Side-chain substitutions in a minibinder against Streptomyces alpha-amylase

The target was a Streptomyces protein designated alpha-amylase, and the sequence used may represent a single domain. Its site consisted of lysine-rich beta strands, with an exposed tyrosine and a neighboring loop bearing isoleucines.

Target sequence: MRKLSLAKRSIAVGATSLAVLAMTGTAHAAPAQARAAAPSCVKVKVDKGIISQTAYVTNKCSSTKRVKVRWSFAPDSGCNTLKPGQKFKTKRGLAAQFDGLPLC

Starting design, a 67-residue minibinder: SEKERMMRRKARRLQRLAREMPAGYREALAMAAALPEDGPVPPGEDEEDDAARTDERIIDEVERRIS

Folding the sequences together gives this model.
Amino acid sequence: MRKLSLAKRSIAVGATSLAVLAMTGTAHAAPAQARAAAPSCVKVKVDKGIISQTAYVTNKCSSTKRVKVRWSFAPDSGCNTLKPGQKFKTKRGLAAQFDGLPLC
Amino acid sequence: SEKERMMRRKARRLQRLAREMPAGYREALAMAAALPEDGPVPPGEDEEDDAARTDERIIDEVERRIS
């Protein structure tokens, strides 16, 4: 039998197990300053043309969500309040890249 | 499809503008970059092809200005 005082404390495996559970949660929470990503019931579709693109965002959740579209190489969209079933769209040139759908 | 062929023709028009009329090409890019602020889509409207329609408007407008 291992010595209880040393082996037990070294086995703070509970903290490690918690970290593993957090990684298996599959939630890709945004960094603290960037807010969490919108839940999967907020749908995004990016429709690309030749010189422009439009991201469509639809709230298919049962509750109101406040979301924005994050763009790289272009300004982010404003924060939009979407009731269930509501949509907004955000248009940018093709130099921009869709970069996320954070809650705001 | 017919839409894909039309978009390829528009892309070739844009490439030609970039080669032959650089100011018109730059204006098309500026118009795309200066698109209106984003906004709600009214319920019941689905604008899945909005980018293609936007591209067409910009290219046609630039070509109209330089013709």
């Amino acid at each position: 039998m291992r010595k209880l005082s040393l082996a037990k404390r070294s086995i703070a495996v509970g903290a490690t197990s918690l970290a593993v559970l957090a990684m298996t949660g599959t939630a890709h929470a945004a960094p603290a300053q960037a807010r969490a990503a919108a839940p999967s019931c907020v749908k995004v579709k990016v429709d690309k043309g030749i010189i422009s693109q439009t991201a469509y965002v639809t709230n298919k959740c049962s509750s109101t969500k406040r979301v924005k579209v994050r763009w790289s190489f272009a300004p982010d969209s404003g924060c939009n309040t979407l009731k269930p079933g509501q949509k907004f769209k955000t248009k940018r040139g093709l130099a921009a890249q869709f970069d996320g759908l954070p809650l705001c | 499809s017919e839409k894909e062929r039309m978009m390829r023709r528009k892309a070739r028009r844009l490439q030609r503008l970039a080669r032959e009329m650089p100011a018109g090409y730059r204006e098309a890019l500026a118009m795309a970059a200066a698109l209106p602020e984003d906004g709600p889509v009214p319920p019941g409207e689905d604008e899945e092809d909005d980018a293609a329609r936007t591209d067409e408007r910009i290219i046609d407008e630039v070509e109209r200005r330089i013709s």

All structures and binding outcomes described here were computed rather than measured.

The first design substituted D to I at position 46, a binder loop site with no lasting target contact. Predicted binding was unchanged, and the starting design remained the current lead. The isoleucine only grazed target Y56, probably burying too little surface to matter.

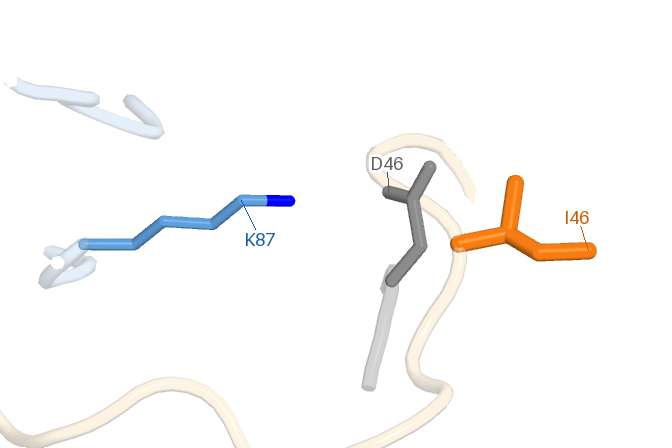
D to I at position 46 near target K87, with the old side chain gray, the new one orange and target residues blue. Throughout, dashed lines are the polar contacts of just the one model drawn; the discussion ignores those that don't recur across predictions.

Next came E to Q at position 47, where the loop glutamate lay against target Y56 and made a backbone hydrogen bond to it. The design matched the lead in silico and was not kept. Glutamine lost the bond but still met the ring, suggesting that the charge was dispensable here.

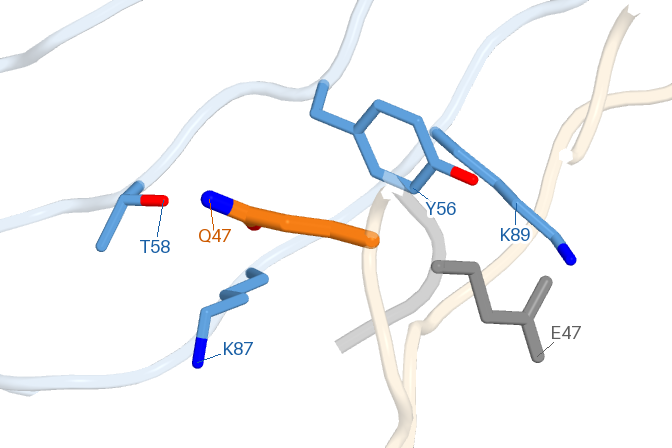
E to Q at position 47, with target Y56, T58, K87 and K89.

The same glutamate beside target Y56 was then shortened, E to D at position 47. Predicted binding held steady, and the lead stood. Aspartate retained the ring contact and paired with target K87, perhaps offsetting the lost hydrogen bond.

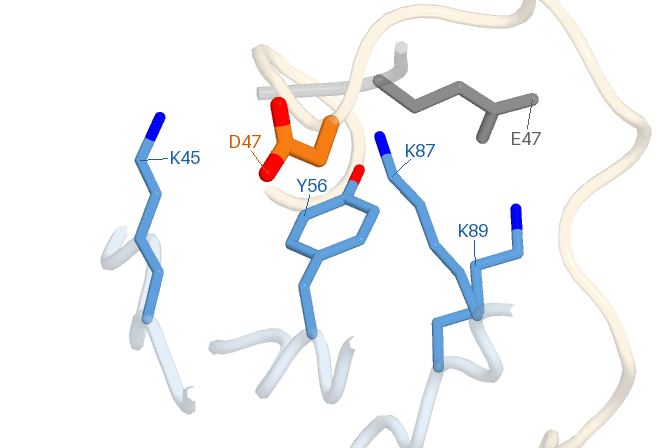
E to D at position 47, with target K45, Y56, K87 and K89.

The substitution L to M at position 35 replaced a loop leucine resting on target K91. It made no appreciable difference in silico, so leucine stayed. Methionine scarcely reached the lysine, implying that this contact contributed little.

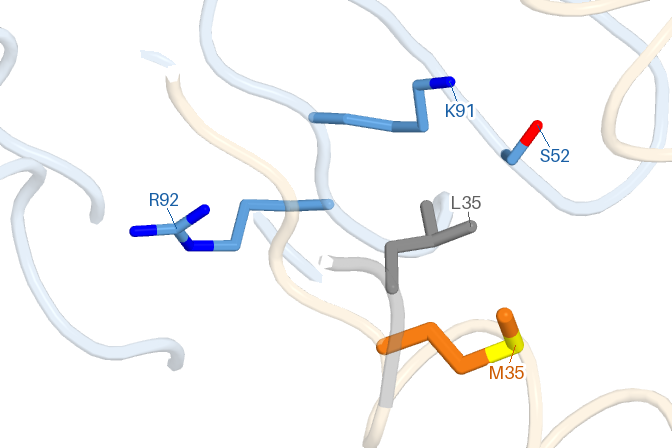
L to M at position 35, with target S52, K91 and R92.

In the binder's strand, D to R at position 38 replaced an aspartate that touched target S77, hydrogen-bonded to target T90 and formed a salt bridge with target R92. The design underperformed in silico and was set aside. No reliable bound arrangement emerged, plausibly because a bulky positive side chain now faced the target's arginine.

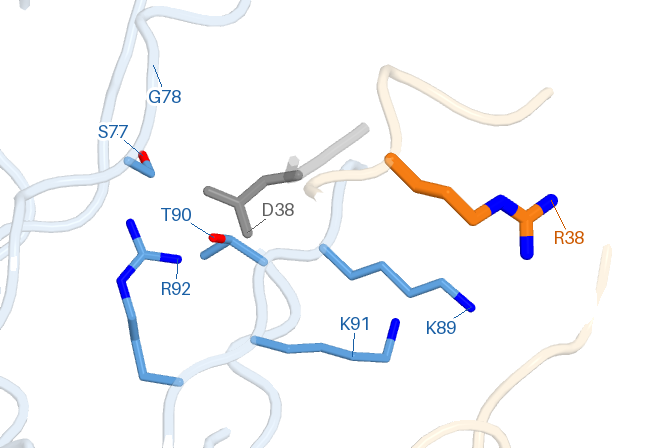
D to R at position 38, with target S77, G78, K89, T90, K91 and R92.

In the first helix, K to N at position 10 removed a lysine that only brushed target I50. This was predicted to boost binding greatly, and the design became the current lead. Asparagine touched that residue just as lightly, so the contacts did not explain the gain. Removing positive charge near a lysine-rich site may have helped.

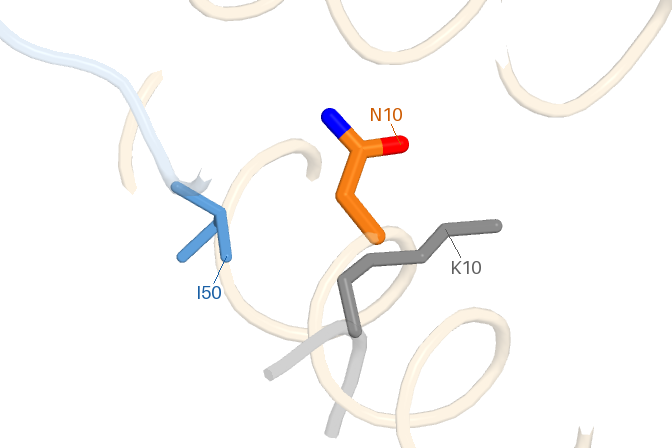
K to N at position 10, with target I50.

The next design carried E to V at position 37, where the strand glutamate held target K91 through a salt bridge and a backbone-to-backbone hydrogen bond. It ran level with the lead in silico and was not adopted. Valine preserved only the backbone bond, suggesting that the salt bridge was expendable.

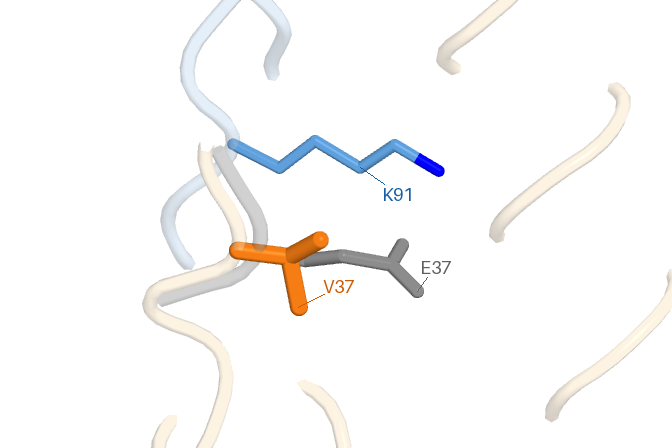
E to V at position 37, with target K91.

In the third helix, D to M at position 49 replaced an aspartate at the fringe of target D47. The design outperformed the lead in silico and succeeded it, carrying N10 along. Methionine also made only glancing contact, but may have relieved repulsion between the acids. Elsewhere, binder E45 settled against target Y56 and binder T54 against target K91, while binder V41 lost its backbone bond to target K87.

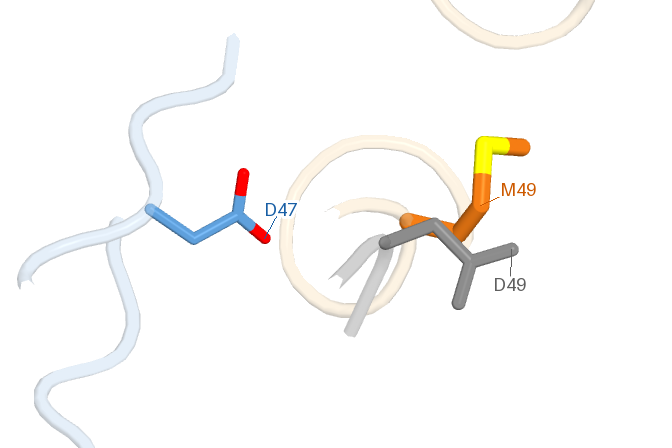
D to M at position 49, with target D47.

Farther along that helix, I to V at position 58 trimmed a side chain lying against target I51. Predicted binding was similar, and isoleucine was retained. Valine apparently sufficed for the same hydrophobic contact, although binder L35 parted from target R92.

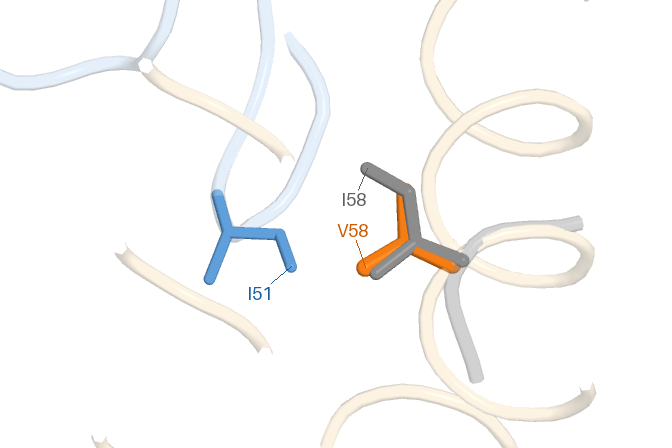
I to V at position 58, with target I51.

With T to I at position 54, the binder exchanged a helical threonine that both pressed against and hydrogen-bonded to target K91. The substitution was predicted to diminish binding and was dropped. Isoleucine kept the packing but had no hydroxyl for the lysine, the likely cost. Binder E45 also drew away from target K89.

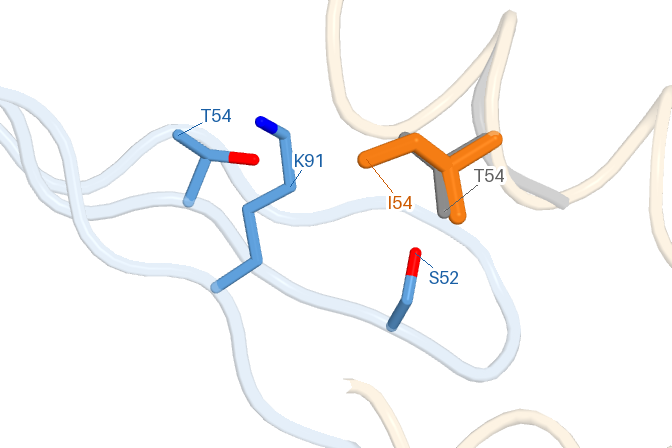
T to I at binder position 54, with target S52, T54 and K91.

In the first helix, M to F at position 7 altered a residue covering target G49 and I50. The computed outcome was a tie, leaving the lead in place. Phenylalanine covered the same loop with no evident advantage, while binder A51 lost contact with target Q53, as did binder T54 its packing against target K91.

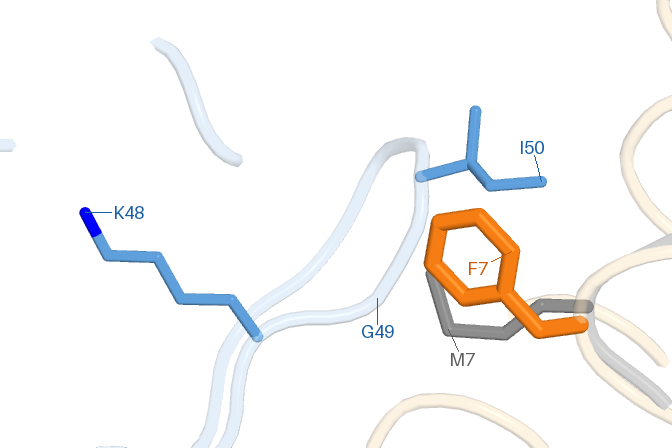
M to F at position 7, with target K48, G49 and I50.

The substitution A to H at position 51 enlarged a third-helix residue nestled against target D47, K48 and Q53, with backbone hydrogen bonds to target D47 and S52. This design underperformed severely in silico and was discarded. Histidine still touched target D47 and K48 but bonded instead to the backbone of target G49, and binder D50 lost its backbone bond to target D47. More distant packing was lost too, suggesting that the ring displaced the helix from a space suited to alanine.

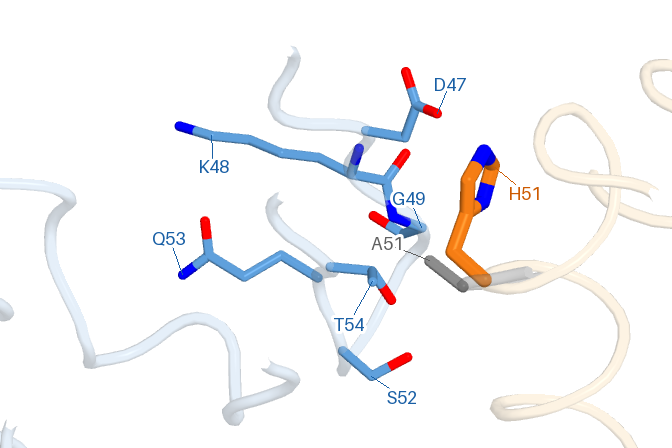
A to H at position 51, with target D47, K48, G49, S52, Q53 and T54.

In the preceding loop, E to H at position 48 changed a residue that skimmed target K45 and D47. Predicted binding hardly moved, and glutamate stayed. Histidine was equally peripheral, which probably explained the tolerance despite some lost packing elsewhere.

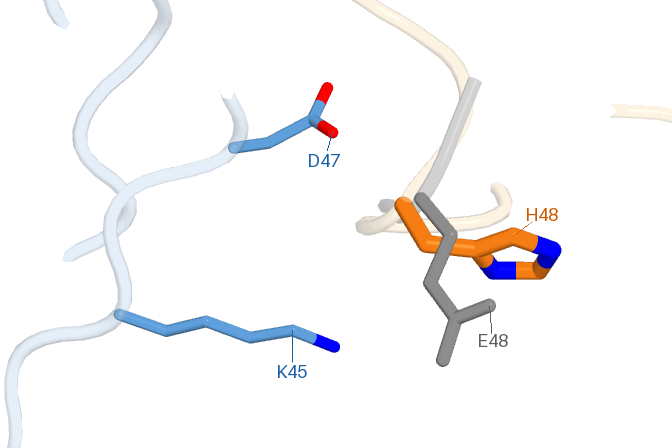
E to H at position 48, with target K45 and D47.

Another design introduced E to Y at position 47, whose glutamate by now formed a salt bridge with target K87 while resting on target Y56. It underperformed the current lead in silico and was not kept. Tyrosine maintained the ring contact without the salt bridge, and binder T54 lost packing against target K91. Since neutral glutamine had been tolerated earlier, either bulk was the problem or charge mattered more in this lead.

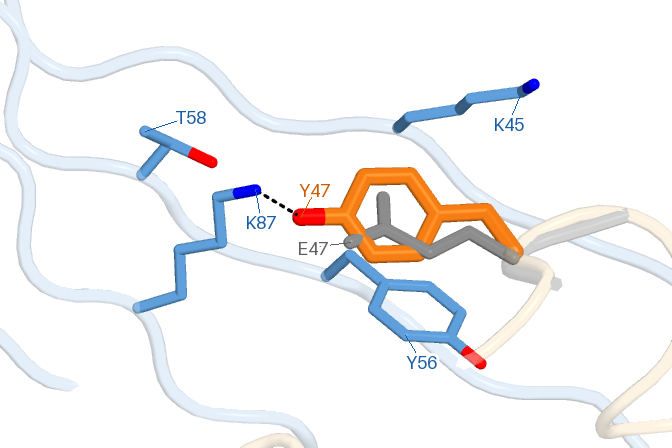
E to Y at position 47, with target K45, Y56, T58 and K87.

Just before the binder's strand, P to V at position 36 replaced a proline touching target R92. The change was predicted to boost binding and joined N10 and M49 in the current lead. Valine reached target P75 as well as R92. That added nonpolar contact, or a freer backbone, may have outweighed the separation of binder L29 from target I51.

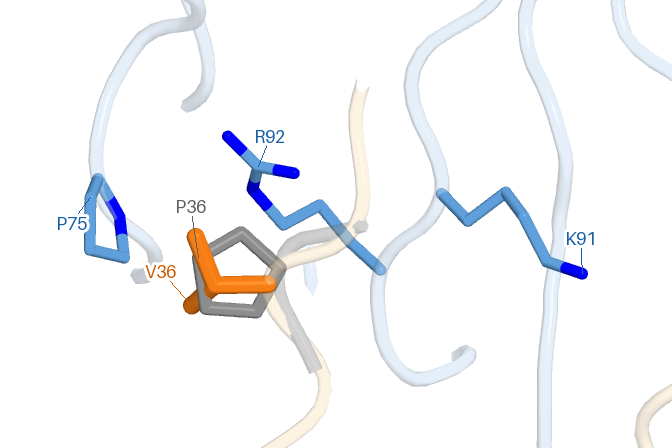
P to V at position 36, with target P75, K91 and R92.

The substitution D to L at position 46 removed a loop aspartate that now lightly touched target Y56. It was predicted to diminish binding sharply, so aspartate remained. Leucine found no stable partner, and binder E45 and E47 both lost hold of target Y56. Isoleucine had been harmless here in the starting design, so the damage probably reflected leucine's shape or this lead's loop arrangement more than hydrophobicity itself.

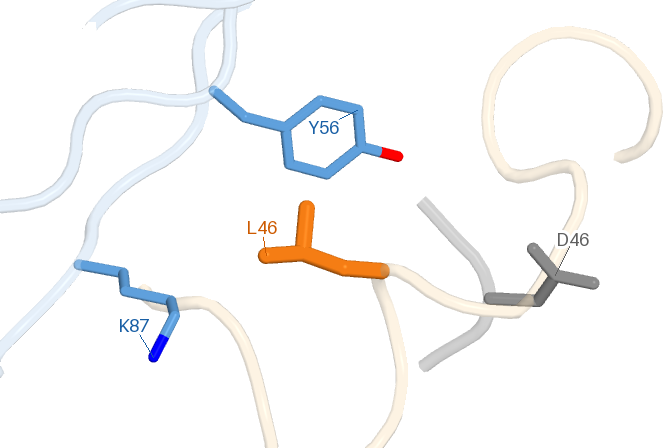
D to L at position 46, with target Y56 and K87.

The substitution E to D at position 47 was then repeated on the current lead, where glutamate contacted target Y56 and K87. Once again predicted binding was unchanged, and the lead stood. Aspartate stayed on the tyrosine and moved its salt bridge to target K45. Binder E45 lost its contacts with target Y56 and K89, perhaps balanced by binder V41 regaining its backbone bond to target K87 and binder D50 meeting target K89.

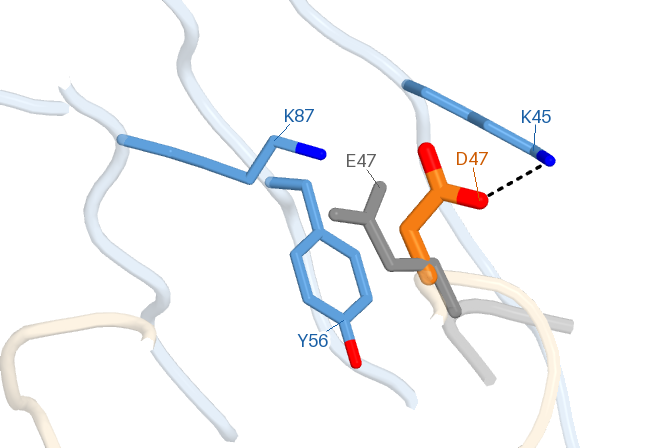
E to D at position 47, with target K45, Y56 and K87.

The best design overall combined K to N at position 10, D to M at position 49 and P to V at position 36. It far outperformed the start in silico, with a confidently predicted interface.

Final sequence: SEKERMMRRNARRLQRLAREMPAGYREALAMAAALVEDGPVPPGEDEEMDAARTDERIIDEVERRIS

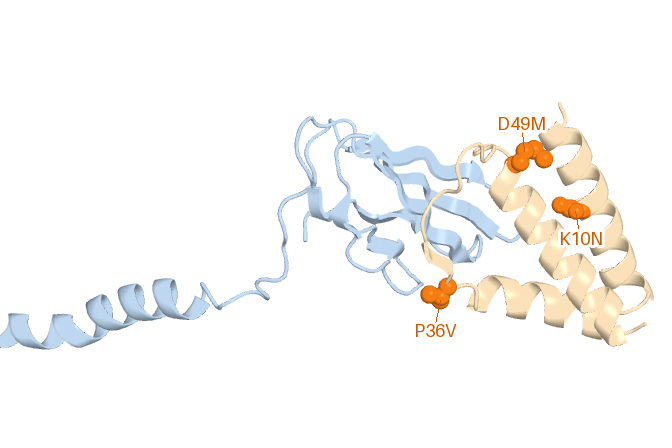
The final complex, with the target pale blue, the binder pale orange and side chains that differ from the start as orange spheres.

The predictions favored a binder whose strand paired with target K89 and K91 through the backbones of positions 39 and 37, with aspartate at 38 facing target R92 and valine at 36 reaching target P75. In the third helix they favored a small residue at 51 and a hydroxyl at 54. Binder D50 paired with target lysines and binder D55 hydrogen-bonded to the target's isoleucine loop, although neither was varied. Nonpolar side chains at binder positions 7, 14 and 58 covered that loop.

At the binder's margins, the models preferred asparagine to lysine at 10 and methionine to aspartate at 49, and accepted either acid at 47 against target Y56. The changes they disfavored were arginine at 38, bulk at 51, isoleucine at 54, tyrosine at 47 and leucine at 46.